Side-chain requirements of a minibinder for a Patescibacteria HEPN domain protein

The site on this HEPN domain-containing protein, from the Patescibacteria group, mixes aromatic and aliphatic side chains with charged ones. A binder must therefore cover nonpolar surface while compensating any polar groups it removes from water. The design examined here is an 80-residue minibinder that meets the site with its third and fourth helices. All structures and outcomes are computational predictions, assessed at the interface rather than measured.

Target sequence: MPYKDKSADWLFFAESDLKTAKAAFKEKIYHIVCFHCHQTMEKSFKAVLARHQRQIPKIHFLAVLFASIVPLEKPKLPEEEVLFMDRFYFPTRYPDTLPGSLPEGLPDKADAAKALEIAEKTLALIKNLLAKKKL

Starting binder: MTEKEKERRRIVRKAFKDFKKELGKTKEGRRLLDRLQEILENLEDHTPEEIEEVMKDLRMEYSWSVFKRLLRFVRRVMAQ

Each step changes the incumbent, the best binder so far, and is compared with it.

Step 1. Following the change of arginine 75 to methionine, the complex shows improved predicted binding. On helix 4, the arginine lies against the target's Ala63 and forms a salt bridge with its Glu79. Methionine gives up the bridge but touches both residues and adds the target's Phe66, Val82 and Leu83. A flexible, uncharged chain probably suits this largely hydrophobic patch better. The variant becomes the incumbent.

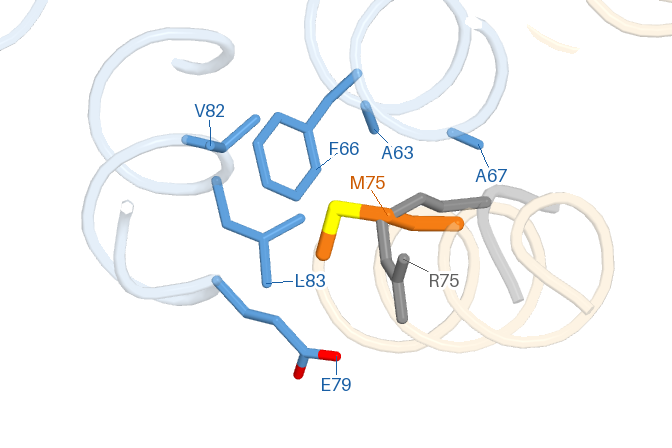
Arginine 75 to methionine near the target's Ala63, Phe66, Glu79, Val82 and Leu83, with the old side chain gray, the new one orange and target residues blue. Each close-up shows one of several predicted models, with close polar atoms joined by dashes; the text goes by what most predictions agree on, which may be fewer bonds.

Step 2. Swapping proline 48 to alanine, glutamate 52 to histidine and lysine 56 to glutamate is expected to make a far stronger binder. Along helix 3, Ala48 only grazes the target, as proline does. His52 rests on the target's Ile59, His60 and Phe61, keeping one of two backbone hydrogen bonds. Glu56 takes over the hydrogen bond to the target's Tyr89 from position 52 and adds contact with its Phe61. No single change can be credited, and all three pass into the new incumbent.

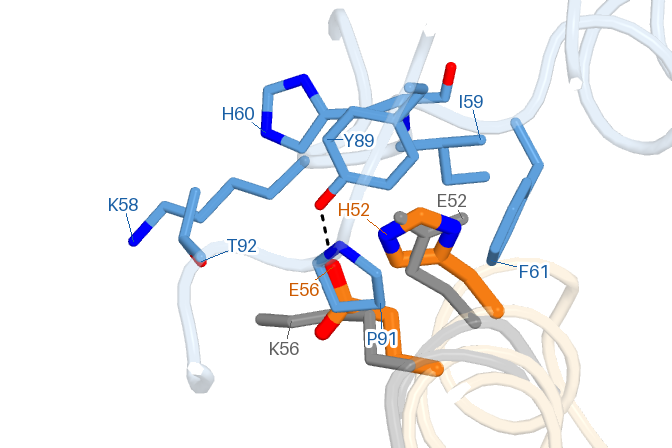
Glutamate 52 to histidine and lysine 56 to glutamate, with the target's Ile59, His60, Phe61, Tyr89 and Pro91.

Step 3. Changing alanine 48 to valine, phenylalanine 67 to histidine and arginine 72 to lysine sharply lowers predicted affinity. Val48 remains marginal, His67 still meets the target's Phe61, and Lys72 preserves the salt bridge to its Glu80. The binder's Glu49 loses its contacts, but little else accounts for so large a decline. Histidine may be too polar a partner for Phe61. The incumbent stands.

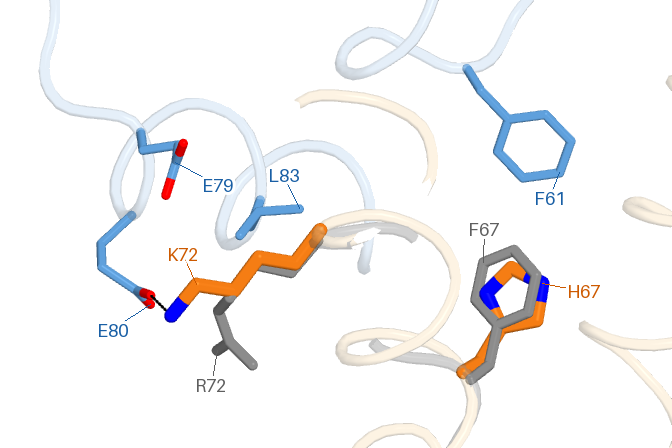
Arginine 72 to lysine and phenylalanine 67 to histidine, with the target's Phe61, Glu80 and Leu83.

Step 4. The variant changing glutamate 56 to proline, arginine 59 to phenylalanine and phenylalanine 67 to leucine gives a large predicted affinity loss. The hydrogen bond from position 56 to the target's Tyr89 disappears, as does the salt bridge from position 59 to its Glu104. Leu67 makes no stable contact. Proline may also distort helix 3, since it lacks a backbone amide hydrogen. None of these is retained.

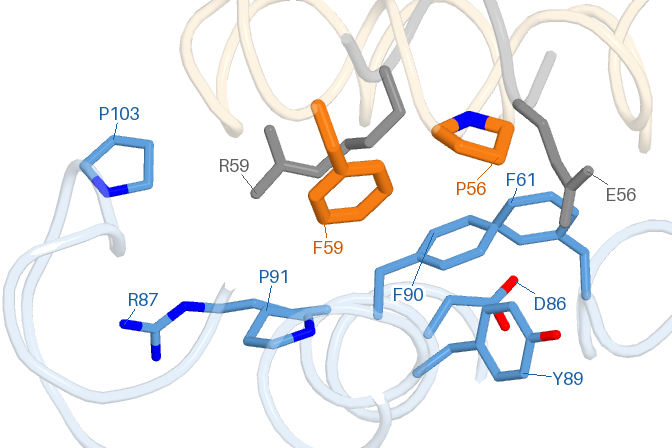
Arginine 59 to phenylalanine and glutamate 56 to proline, with the target's Phe61, Tyr89, Phe90 and Pro91.

Step 5. Taken together, valine 66 to alanine, alanine 79 to isoleucine and glutamine 80 to methionine amount to a neutral change in modelled binding. Binder positions 66 and 80 have no lasting contact before or after. Ile79, at the end of helix 4, extends from the target's Ala67 to its Phe66 and Val70, apparently to little effect. The incumbent is unchanged.

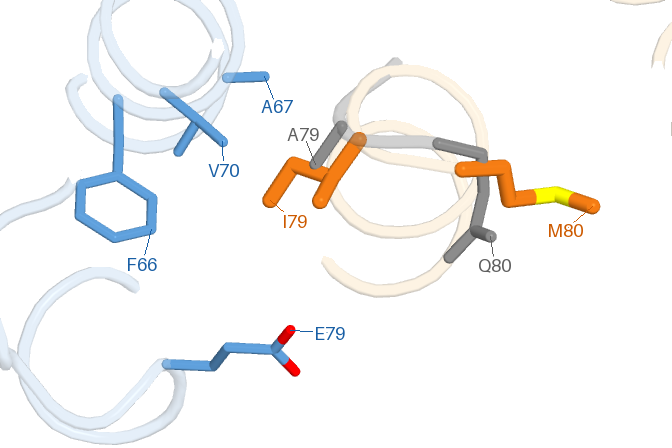
Alanine 79 to isoleucine and glutamine 80 to methionine, with the target's Phe66, Ala67 and Val70.

Step 6. The histidine 52 to serine variant is predicted to bind about as well, and does not displace the incumbent. Serine touches only the target's Ile59, giving up contact with its His60 and Phe61 and the backbone hydrogen bond. The histidine ring thus seems dispensable, which suggests that it is not itself the source of the gain in step 2.

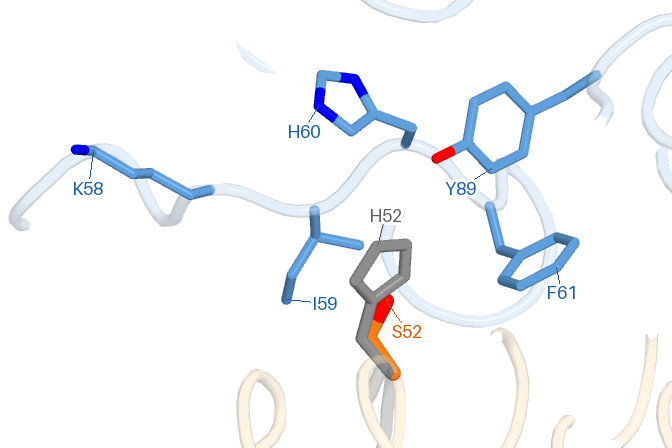
Histidine 52 to serine beside the target's Ile59, His60 and Phe61.

Step 7. After glutamate 49 is changed to proline, computed binding is essentially unchanged. Proline stays against the target's Ile59 but loses its Pro57 and the hydrogen bond to the Lys58 backbone, so those two interactions appear to contribute little. Proline is also generally easier to accommodate near the start of a helix, as here. The incumbent keeps Glu49.

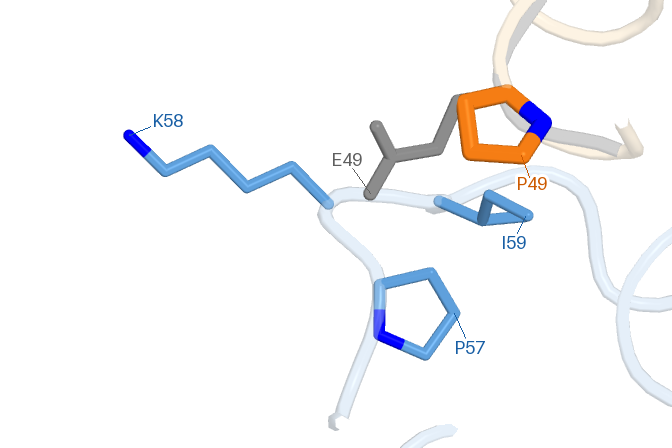
Glutamate 49 to proline beside the target's Pro57, Lys58 and Ile59.

Step 8. Changing isoleucine 51 to alanine, arginine 72 to aspartate and methionine 78 to phenylalanine is expected to leave a far weaker binder. Ala51 loses a faint contact with the target's Val64. Asp72 forfeits the salt bridge to the target's Glu80 and sits near its Glu79, where repulsion is likely. Phe78 merely brushes the target's Ala67, whereas methionine rests on both Val64 and Ala67. The set is discarded.

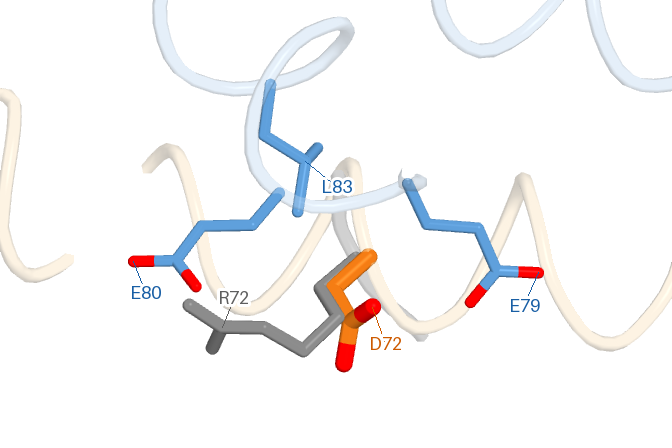
Arginine 72 to aspartate near the target's Glu79, Glu80 and Leu83.

Step 9. Introducing serine 63 to threonine, lysine 68 to glutamate and methionine 78 to tyrosine lowers predicted affinity. Binder position 63, in a loop, stays at the fringe of the target's Glu104. Glu68 turns the salt bridge with the target's Glu80 into an encounter of like charges, and Tyr78 keeps the target's Val64 but loses its Ala67. Either could contribute, and the incumbent remains.

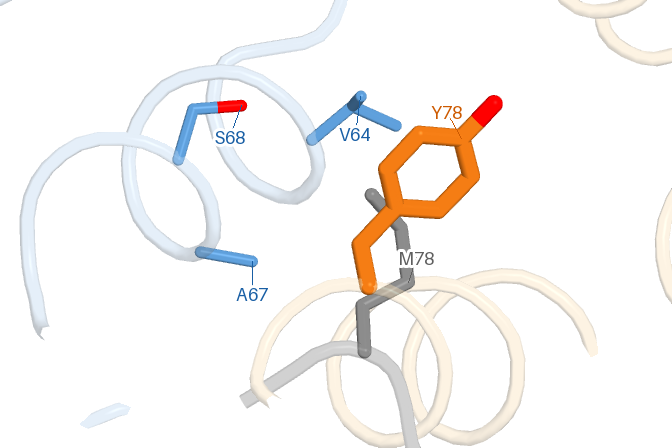
Methionine 78 to tyrosine beside the target's Val64, Ala67 and Ser68.

Step 10. Combining glutamate 56 to lysine, methionine 75 to alanine and arginine 76 to phenylalanine yields a large loss of computed affinity. Lys56 drops the hydrogen bond to the target's Tyr89 and brings positive charge near its Arg93. Ala75 touches the target's Ala63 and Val64 but cannot reach its Val82 or Leu83. Phe76 leaves the interface, ending a salt bridge to the target's Glu79. The variant is set aside.

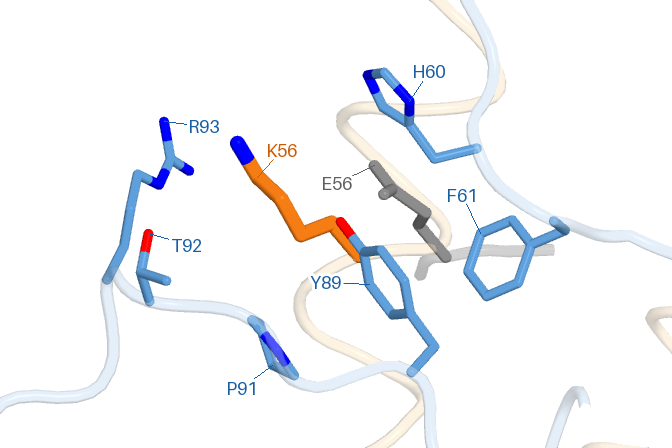
Glutamate 56 to lysine near the target's Phe61, Tyr89, Pro91 and Arg93.

Step 11. Together, glutamate 56 to lysine, methionine 60 to phenylalanine and methionine 75 to alanine are a severe downgrade in predicted binding. Lys56 now touches only the target's Pro91, and Ala75 again falls short. Phe60 trades the target's Phe90 and Tyr94 for its Pro91 and Leu102. Since the binder's Arg76 is intact here, suspicion falls on the two changes shared with step 10, though neither is isolated. The incumbent holds.

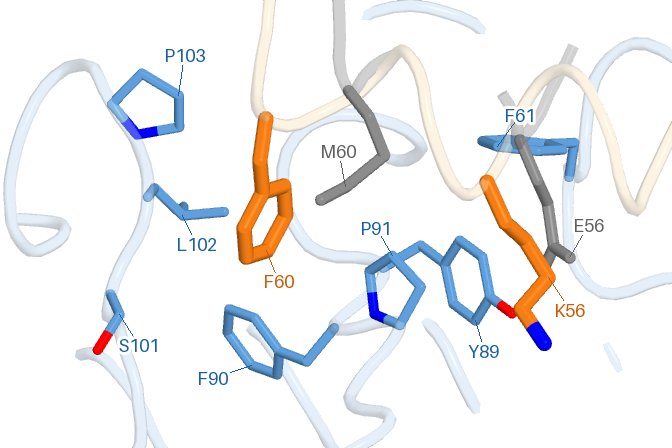
Glutamate 56 to lysine and methionine 60 to phenylalanine, with the target's Tyr89, Phe90, Pro91 and Leu102.

Step 12. The variant with glutamate 49 to leucine, glutamate 56 to leucine and arginine 59 to methionine binds worse in the model and is dropped. Leu49 only skims the target. Leu56 lies against the target's Phe61, Tyr89 and Pro91 but cannot hydrogen bond, while Met59 loses its Phe90 and the salt bridge to its Glu104. Nonpolar contact seemingly cannot replace these polar interactions.

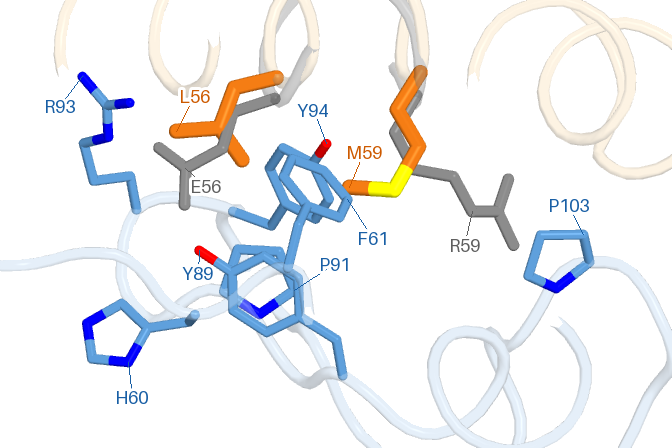
Glutamate 56 to leucine and arginine 59 to methionine, with the target's Phe61, Tyr89 and Pro91.

Step 13. Following the change of phenylalanine 67 to tyrosine, predicted binding is severely impaired. The ring now hardly reaches the target's Phe61, and the binder's Arg59 loses that contact too. One added hydroxyl is enough, suggesting a tight, nonpolar fit that would also be consistent with the histidine and leucine results. Phe67 stays.

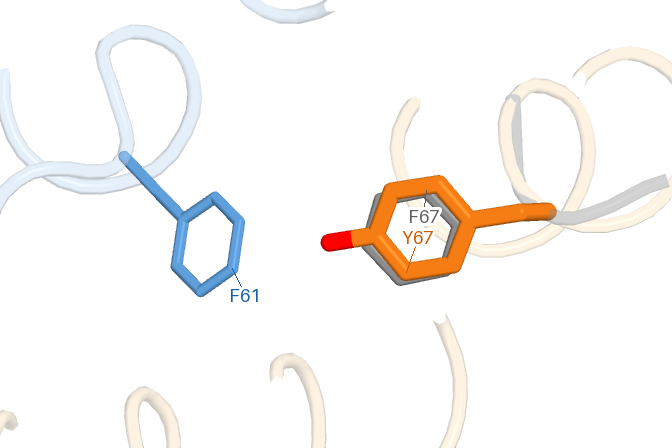
Phenylalanine 67 to tyrosine beside the target's Phe61.

Step 14. Swapping alanine 79 to valine is expected to leave an equally good binder. Valine keeps the target's Ala67 and adds its Val70. As with isoleucine in step 5, extra contact at this edge seems to count for little, and the alanine is retained.

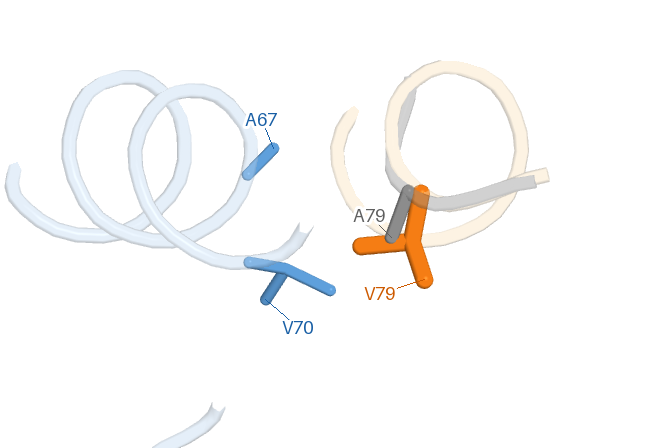
Alanine 79 to valine beside the target's Ala67 and Val70.

Step 15. Changing isoleucine 51 to arginine reduces modelled affinity. Isoleucine scarcely touches the target's Val64 and arginine has no consistent contact, so direct interactions explain little. Contacts shift along helix 3 just as with alanine in step 8, hinting that isoleucine helps position the helix. It remains in the incumbent.

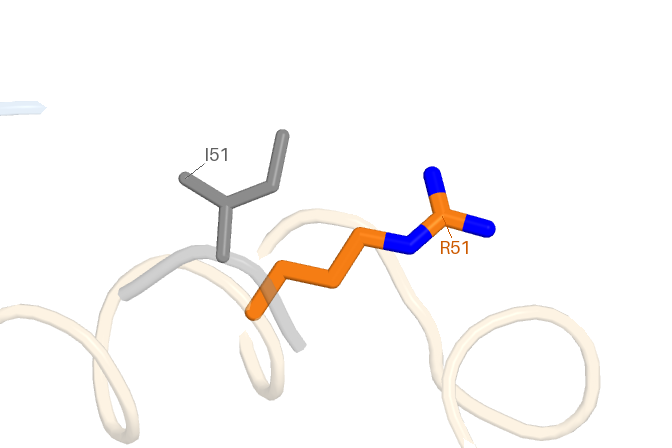
Isoleucine 51 to arginine, with the old binder laid onto the new pose and no target residue close enough to draw.

Step 16. The combination of methionine 55 to phenylalanine, leucine 71 to glutamate and arginine 76 to aspartate brings a predicted affinity loss. Phe55 keeps the target's Phe61 and adds its Val64. Glu71, however, loses Phe61 and approaches the target's Asp86, while Asp76 faces its Glu79 with a like charge in place of a salt bridge. Repulsion is a plausible cause, and the changes are not kept.

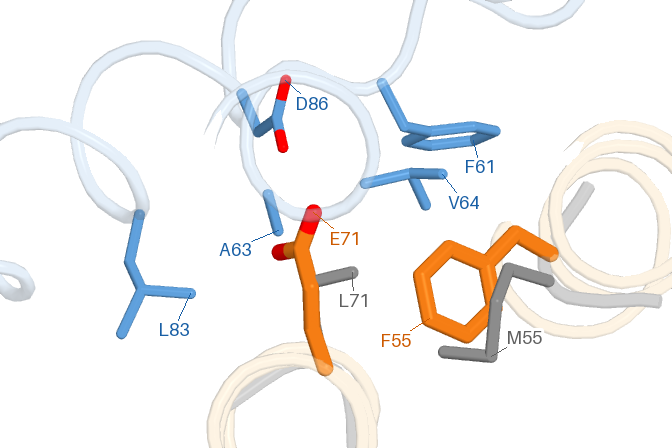
Leucine 71 to glutamate and methionine 55 to phenylalanine, with the target's Phe61, Ala63, Val64, Leu83 and Asp86.

The best design overall is the incumbent from step 2, carrying Ala48, His52, Glu56 and Met75. It is predicted to bind far better than the starting binder, with a confidently modelled interface.

Final binder: MTEKEKERRRIVRKAFKDFKKELGKTKEGRRLLDRLQEILENLEDHTAEEIHEVMEDLRMEYSWSVFKRLLRFVMRVMAQ

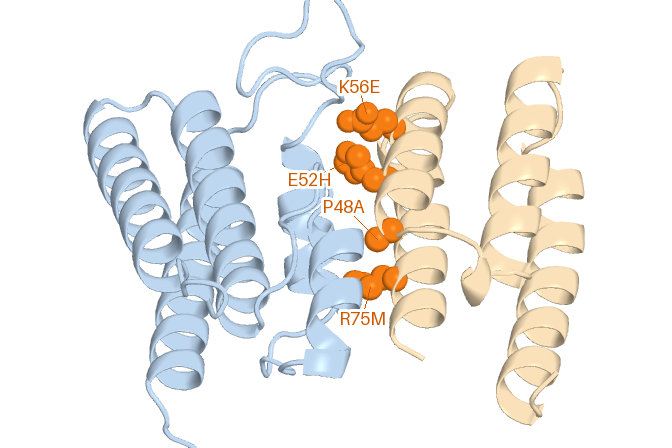
The whole final complex, with the target pale blue, the binder pale orange and side chains that differ from the start as orange spheres.

The predictions favor a hydrophobic center around the target's Phe61, supplied by the binder's Met55, Phe67 and Leu71, with Trp64 alongside on the target's Leu83, Asp86 and Arg87. The clearest single-change evidence supports phenylalanine at binder position 67, methionine at 75 and isoleucine at 51. Binder positions 49, 52 and 79 appear more tolerant.

Around this center, on evidence from combined changes, the predictions favor complementary polar groups: glutamate at binder position 56 for the target's Tyr89, arginine at 59 for its Glu104, and positive side chains at 68, 72 and 76 for its Glu79 and Glu80. They argue against acids facing the target's Glu79, Glu80 or Asp86, and against lysine or proline at binder position 56, tyrosine at 67, alanine at 75 and aromatic rings at 78.